A nanobody against a TlpA family disulfide reductase

Our target was a TlpA family protein disulfide reductase from Gammaproteobacteria. The site was built mostly from loops, with a little helix and strand, and it mixed hydrophobic side chains with charged ones.

Here was the target: MNRLLRPVVPMLLFACCVAQPVVAEPADFTLQDLSGKPVSLSDFRGRWVVVNFWASWCSPCVREIPELVTFQSNHPDVRVIGINFEEGSARDAAEFLRPFAVNFPNLKIGSMPLAPFEPLEGLPTTAIVDPDGEMVERYLGPMNAANLAATLARHADRSGGPE

And here was the starting nanobody: QVQLVESGGGLVQAGGSLRLSCAASGFTDSIVEMHWYRQAPGKEREWVAAITFSDGKTHYADSVKGRFTISRDNAKNTVYLQMNSLKPEDTAVYYCNVFVTLGPGILFIYWGQGTQVTVSS

Modelled complex:
Amino acid sequence: MNRLLRPVVPMLLFACCVAQPVVAEPADFTLQDLSGKPVSLSDFRGRWVVVNFWASWCSPCVREIPELVTFQSNHPDVRVIGINFEEGSARDAAEFLRPFAVNFPNLKIGSMPLAPFEPLEGLPTTAIVDPDGEMVERYLGPMNAANLAATLARHADRSGGPE
Amino acid sequence: QVQLVESGGGLVQAGGSLRLSCAASGFTDSIVEMHWYRQAPGKEREWVAAITFSDGKTHYADSVKGRFTISRDNAKNTVYLQMNSLKPEDTAVYYCNVFVTLGPGILFIYWGQGTQVTVSS
């Protein structure tokens, strides 16, 4: 009168317990800055990021640079990143930027497309990336500091806290 | 509106040469920059070469330096890609694009339809 029934645990339950939810990857890239140092978009998680595509032969891009400098000065909690969308040397880009007293990092575009930002329809192009690395807007054309601030405020209201 | 037509693709044996052309029409006096790209089957489109119209400067991807030469003919608004010492890994559809000013504030990017280059071993 010593019969202990042992429950049989199906091996299939063990296989189901290791399944992980699939999470869409945030936007990321790693490019060289103008001194050759690698910079990744993921370095700025937790901050709003403004990614601006420009070239020295793009007159409207060049006219926008002072507005981006003003914006960055007024919003130290946001990261502006310039992407030099031209195939010259990093030294040529650095020399071009010198008179603008730029206060944000500039990176050289590589030979491969920069997903999800490319393909571009034109220059300048400004992308807004949220603190989790999601691209929430891509705008074609120059922006002034006020319009850029208003755009970020609109997205921050939508994505941030409990509503 | 800018229209781009690539030509000069075809089949060539490894070590051979081809010359691609990209003819631009439309608002050609507002062209600022032209590039060549290529896309191999199952791969992302990659940049190959660039020429800036204001100063004639040229740039090349490392994979093609010393083998490919980009040039332009200002009188015809045509850009060329001279491809020498071709390798099987150069097999791709070759695209040109152009950056154009169509008014204040924006440079637009227009693409050609592409031309096939096939390099047999």
């Amino acid at each position: 009168m010593n019969r202990l029934l042992r429950p049989v645990v199906p091996m299939l339950l063990f296989a189901c317990c290791v399944a992980q939810p699939v999470v869409a990857e945030p936007a990321d890239f790693t490019l060289q800055d103008l001194s050759g140092k690698p910079v990744s978009l993921s370095d700025f998680r937790g901050r709003w990021v403004v990614v601006n595509f420009w070239a020295s032969w793009c007159s409207p891009c060049v006219r926008e640079i002072p507005e981006l400098v003003t914006f960055q000065s007024n919003h130290p909690d946001v990261r502006v990143i310039g992407i030099n969308f031209e195939e010259g040397s990093a030294r040529d880009a650095a020399e071009f930027l010198r008179p603008f007293a730029v206060n944000f990092p500039n990176l050289k575009i590589g030979s491969m497309p920069l997903a999800p930002f490319e393909p571009l329809e034109g220059l300048p192009t400004t992308a807004i990336v949220d603190p989790d690395g999601e691209m929430v807007e891509r705008y074609l054309g120059p922006m002034n500091a006020a319009n850029l601030a208003a755009t970020l405020a609109r997205h921050a209201d939508r994505s941030g806290g409990p509503e | 509106q800018v229209q781009l037509v690539e030509s000069g693709g075809g089949l060539v044996q490894a070590g051979g040469s081809l010359r691609l052309s990209c003819a631009a029409s439309g608002f050609t006096d507002s062209i600022v920059e032209m590039h060549w790209y290529r896309q191999a089957p199952g791969k992302e489109r990659e940049w190959v070469a660039a020429i800036t119209f204001s100063d004639g400067k040229t740039h090349y991807a490392d994979s093609v330096k010393g083998r490919f030469t980009i040039s332009r003919d200002n009188a015809k608004n045509t850009v060329y890609l001279q491809m020498n010492s071709l390798k099987p890994e150069d097999t791709a559809v070759y695209y040109c694009n152009v950056f154009v000013t169509l008014g204040p504030g924006i440079l637009f990017i227009y693409w050609g339809q592409g031309t096939q280059v096939t390099v047999s071993s």

I numbered each chain sequentially, without an antibody numbering scheme. All the structures and outcomes came from computer predictions of the interface, and none was measured.

At the start, binder residues from all three CDR loops gathered around target W57, while CDR3 made backbone hydrogen bonds to target E121 and L123. Each mutant was made from the best design so far, which I called the parent sequence.

With L107→M in place, the binder was predicted to fall far short of the parent sequence. This CDR3 leucine had rested against target W57, C58 and P60. Methionine kept the backbone bond to target L123 but lost P60, and the framework lost packing against target S111, M112 and P113. Perhaps an unbranched chain filled this spot less snugly.

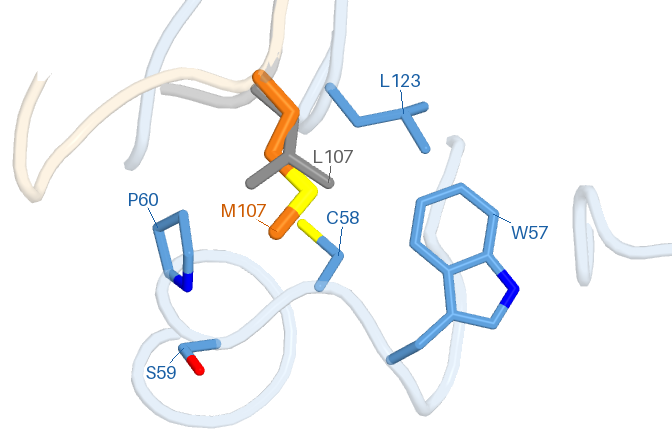
Binder L107→M beside target W57, C58, P60 and L123, with the old side chain gray, the new one orange and target residues blue. Dashes in these pictures mark polar contacts in a single prediction; the discussion ignores those that don't recur across predictions.

After A50→V/F99→Y/G105→T, modelled binding moved sharply downward. In CDR2, valine lost alanine's contact with target E87. In CDR3, tyrosine lost target F85, although threonine settled against target P142. Binder H59 also gave up its hydrogen bond to the target E87 backbone. Extra bulk at 50 or 99 may have been hard to accommodate.

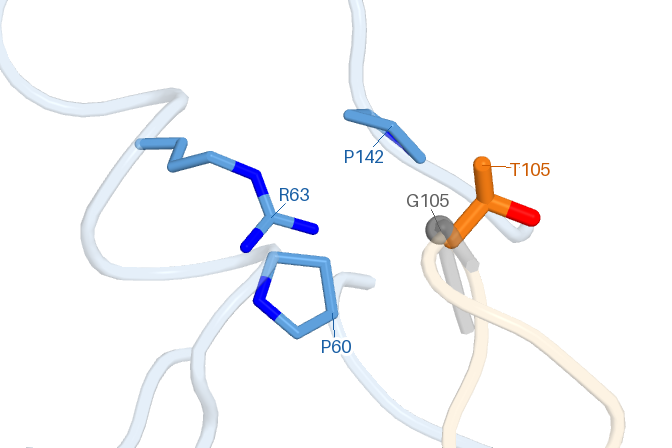
Binder G105→T with target P60, R63 and P142.

The mutant E33→T/M34→T/L107→D/I109→A was computed to be a probably weaker binder. In CDR1, position 33 lost its hydrogen bond to target W57, and 34 stayed off the interface. In CDR3, aspartate let go of W57, and alanine of target L120 and G122. Both backbone bonds survived, so I suspected the cost of putting a charge against a hydrophobic patch.

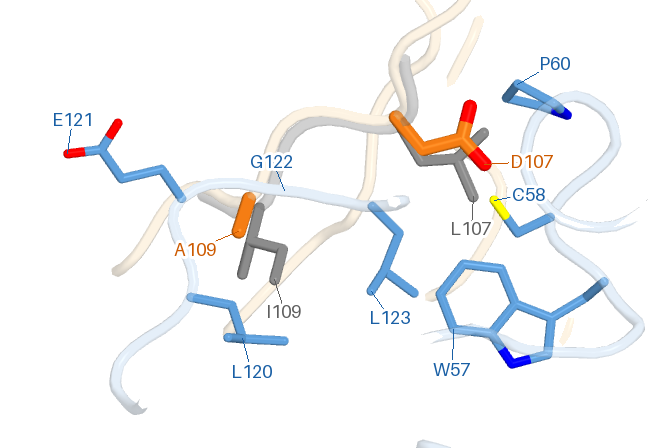
Binder L107→D/I109→A among target W57, C58, P60 and L120 through L123.

T52→I/S54→R/F99→Y/I109→S gave a large loss in predicted affinity. In the parent sequence, T52 and F99 had touched target W57, I109 had lain along target L120 to G122, and S54 in CDR2 had no steady partner. The mutant could not be placed reliably, so there were no new contacts to explain the loss.

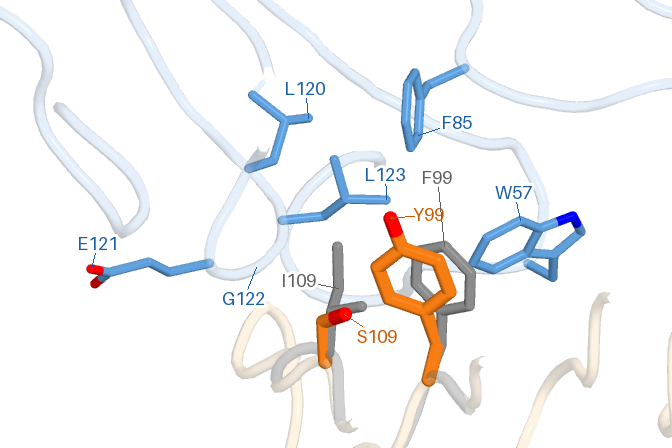
Binder F99→Y/I109→S laid onto the parent pose, with target W57, F85 and L120 through L123.

For H35→K/L107→I/I109→S, the computed verdict was a gain. In CDR1, histidine had only grazed target W57, whereas lysine formed a salt bridge with target E87. Isoleucine preserved leucine's contacts, and serine kept the backbone bond to target E121 while shedding some packing. Binder W111 picked up target P119, though binder E33 lost its hydrogen bond to W57 and now sat near the like-charged E87. The salt bridge seemed the likeliest benefit, but it was never tested alone. This became the parent sequence.

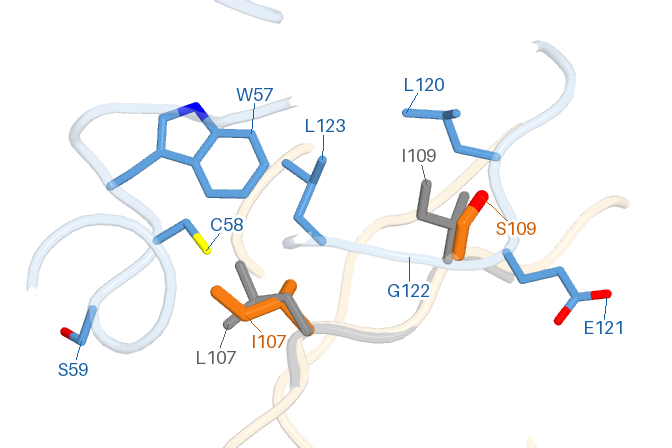
Binder L107→I/I109→S with target W57, C58, S59 and L120 through L123.

As I read the prediction, F99→H was a loss for binding. Phenylalanine had spanned target W57, F85, G122 and L123, and histidine reached only W57. Because this swap came alone, it suggested fairly directly that the hydrophobic cluster preferred a large nonpolar ring to a smaller, polar one.

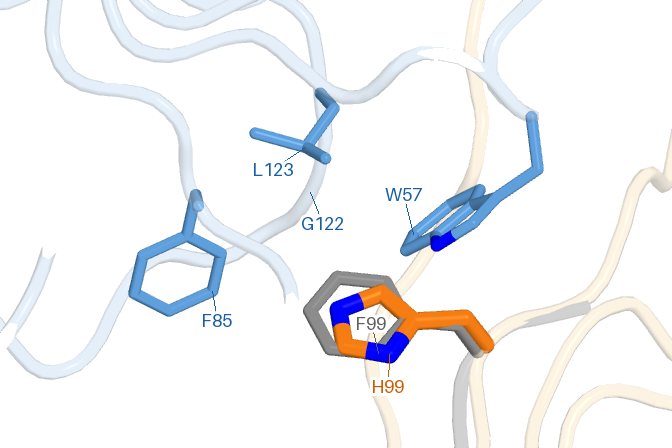
Binder F99→H facing target W57, F85, G122 and L123.

Carrying G105→D, the binder was predicted to outbind the parent sequence. Glycine had merely brushed the target. Aspartate made a salt bridge with R63, on a target helix, and leaned on target P142, while the backbone of binder P104 also hydrogen-bonded to R63. The contact between binder W111 and target P119 went away. An acid facing that arginine plausibly anchored the loop, and D105 was carried forward.

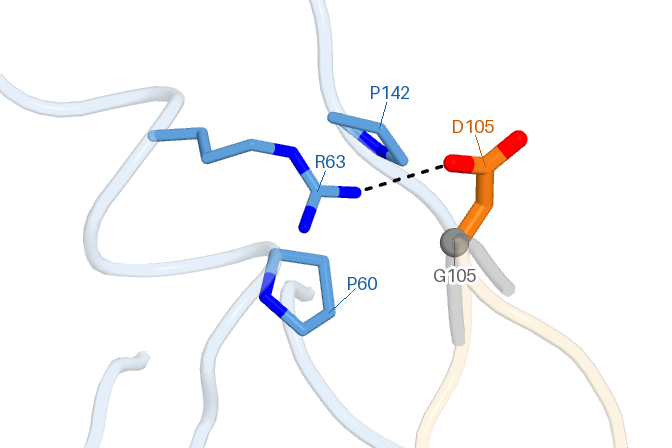
Binder G105→D next to target P60, R63 and P142.

In the model, binding dropped steeply after A50→D/D105→N/I107→N. No trustworthy pose emerged, so I could reason only from the old contacts. Aspartate at 50 would have put an acid beside target E87, asparagine at 105 removed the charge facing target R63, and asparagine at 107 offered a polar group to target C58 and P60. Any of these could have hurt.

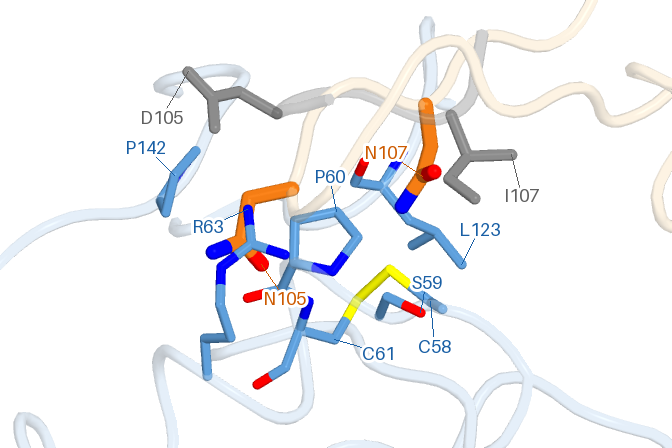
Binder D105→N/I107→N overlaid on the parent pose, with target C58, P60, R63, L123 and P142.

H59→Y/D105→E/F108→Y/S109→H came out in the prediction as probably a much poorer binder. In CDR2, Y59 added target G88 to its contact with E87. E105 kept the salt bridge to target R63, and H109 added a hydrogen bond to the target L120 backbone. Only position 108 loosened, slipping from target L140. The contacts did not explain so large a drop.

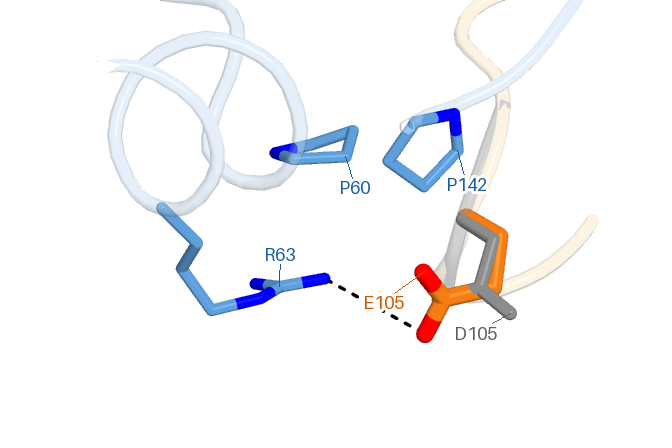
Binder D105→E alongside target P60, R63 and P142.

The mutant V32→I/E33→T/F53→W/T101→E brought a gain in predicted affinity. Positions 32 and 33 still lay against target W57, while 53 in CDR2 and 101 in CDR3 had no lasting contact before or after. Threonine removed the negative charge near target E87, and framework W47 gained a hydrogen bond to that glutamate. Relief of repulsion was a reasonable guess, though no swap was isolated. All four entered the parent sequence.

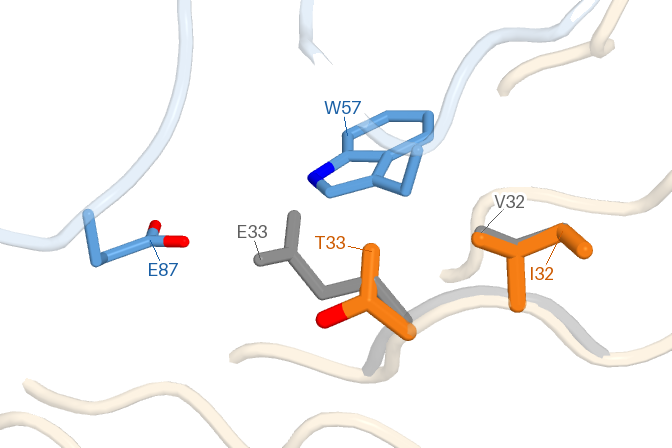
Binder V32→I/E33→T with target W57 and E87.

On P104→A/I107→R/F108→Y, the model's verdict was a heavy loss. Position 104 lost its backbone bond to target R63. Arginine held on to target W57 but gave up C58, P60 and the backbone bond to L123, while 108 remained marginal. A long, charged chain at 107 may have pulled CDR3 out of register.

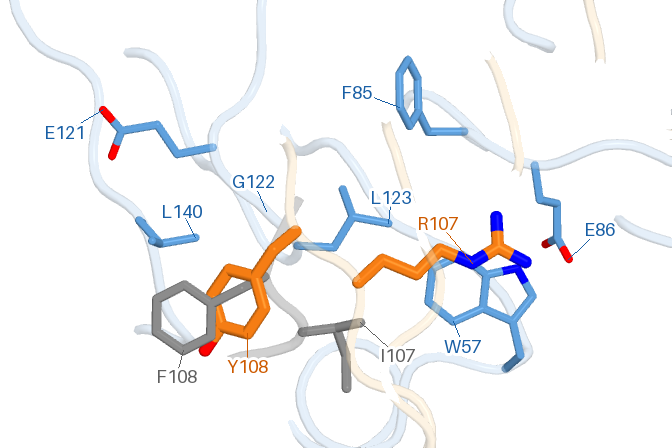
Binder I107→R/F108→Y with target W57, F85, E121, L123 and L140.

To my eye, the prediction made T33→I/P104→A/S109→G a loss for binding. I33 still touched target W57, and this time A104 kept its bond to target R63. Glycine retained the backbone bond to target E121 but no longer packed against it. Binder W47 also lost its hydrogen bond to target E87, and binder F99 lost target L123. Added flexibility in CDR3 was one possible cause.

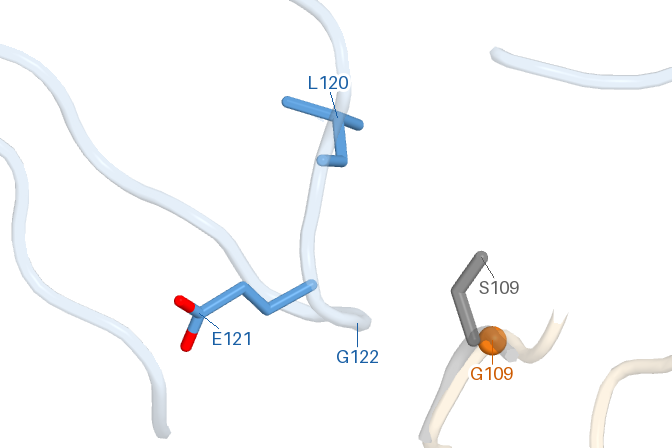
Binder S109→G beside target L120, E121 and G122.

With F99→L in place, the binder was expected to underperform the parent sequence. Leucine kept target W57 but lost F85 and L123, and binder K35 and W47 loosened their hold on target E87. Taken with the histidine result, this suggested that the position needed the reach of phenylalanine as well as its nonpolar character.

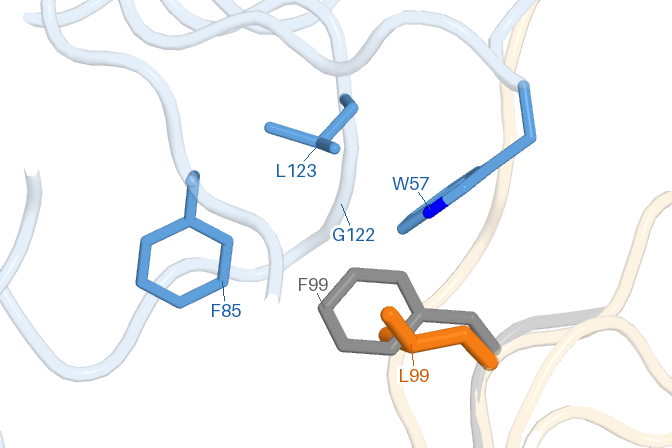
Binder F99→L among target W57, F85, G122 and L123.

Modelled binding after T33→L/K35→H/I107→W/F108→L moved far downward. The swaps removed the lysine paired with target E87 and put a bulky ring where isoleucine had fitted against target W57, C58 and P60. Binder T33 had also touched W57, while F108 had been peripheral. Without a dependable pose, lost charge pairing and crowding remained guesses.

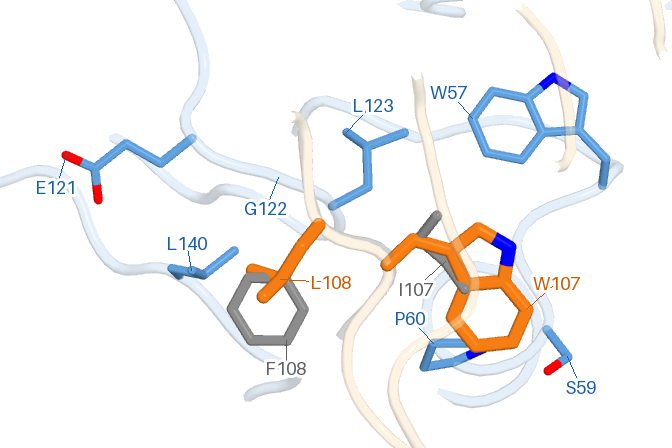
Binder I107→W/F108→L with target W57, P60, E121, L123 and L140.

The model marked D105→N/F108→L/S109→D as probably a far weaker binder. Asparagine reduced the salt bridge with target R63 to a hydrogen bond, leucine stayed at the fringe, and binder I106 lost target G141. Aspartate gained a hydrogen bond to the target G122 backbone, but it also set an acid against target E121. Both changes in charge may have been unfavorable.

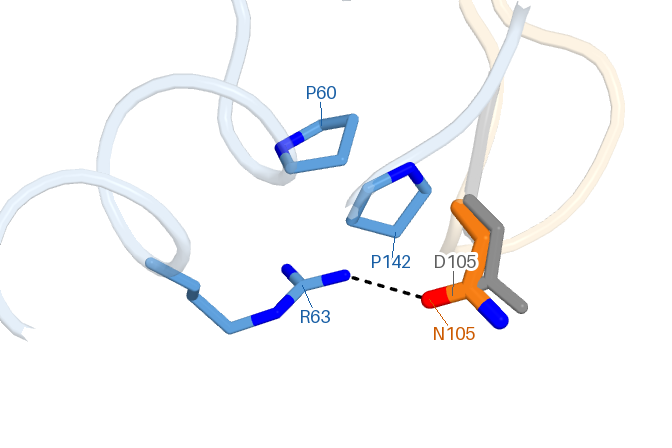
Binder D105→N near target P60, R63 and P142.

T33→P/D105→Y/I107→V led to a loss of predicted affinity. Proline still met target W57. Tyrosine stayed on target P142 but forfeited the salt bridge to R63, and the shorter valine no longer reached W57. Either missing contact could have contributed.

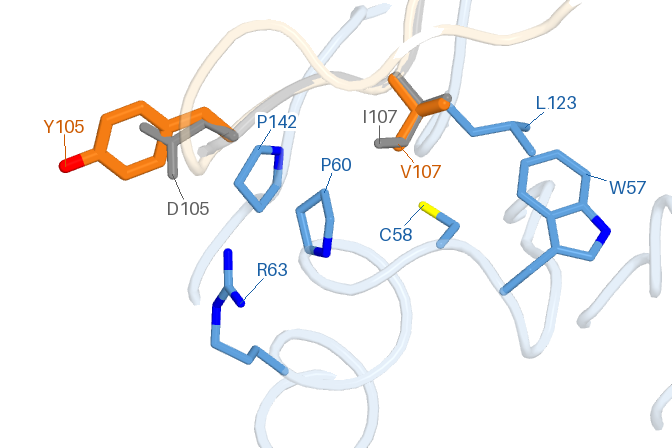
Binder D105→Y/I107→V with target W57, C58, P60, R63, L123 and P142.

For K35→F/F99→S/D105→E/F108→Y, the computed verdict was a large loss. Binder K35 had paired with target E87, and F99 had covered target W57, F85 and L123, jobs that their replacements seemed ill suited to do. The swaps at 105, opposite target R63, and at the peripheral 108 were milder chemically. The model found no convincing placement, so I could not divide the blame.

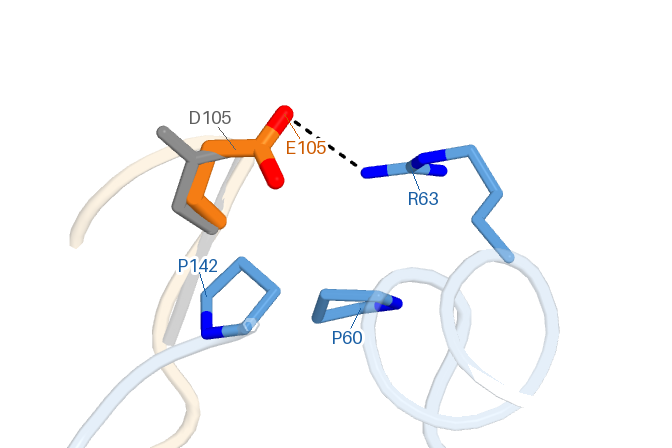
Binder D105→E shown with target P60, R63 and P142.

The best design overall therefore carried V32→I/E33→T/H35→K/F53→W/T101→E/G105→D/L107→I/I109→S. It was predicted to bind far better than the start, with a confidently modelled interface.

Its sequence was: QVQLVESGGGLVQAGGSLRLSCAASGFTDSIITMKWYRQAPGKEREWVAAITWSDGKTHYADSVKGRFTISRDNAKNTVYLQMNSLKPEDTAVYYCNVFVELGPDIIFSYWGQGTQVTVSS

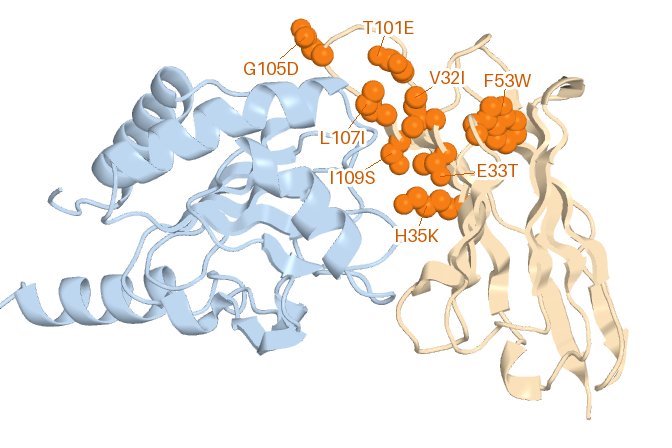
The whole final complex, with the target pale blue, the binder pale orange and side chains that differ from the start as orange spheres.

So what did this target want from a binder? The predictions favored a hydrophobic center around target W57, with phenylalanine at binder 99 and isoleucine or leucine at 107, supported by I32 and a neutral T33. On either side they favored complementary charges: lysine at binder 35 for target E87, and aspartate at 105 for target R63, the only gain traced to a single swap. Backbone bonds from binder 47, 107 and 109 to target S111, L123 and E121 ran through the favored interface, with serine sufficient at 109, while binder I106 covered target L140 and G141.

The predictions disfavored smaller or more polar residues at binder 99, and methionine at 107. Less certainly, since those swaps came in groups, they argued against polar, charged, bulky or shorter side chains at 107, against giving up either salt bridge, and against placing acids beside target E87 or E121.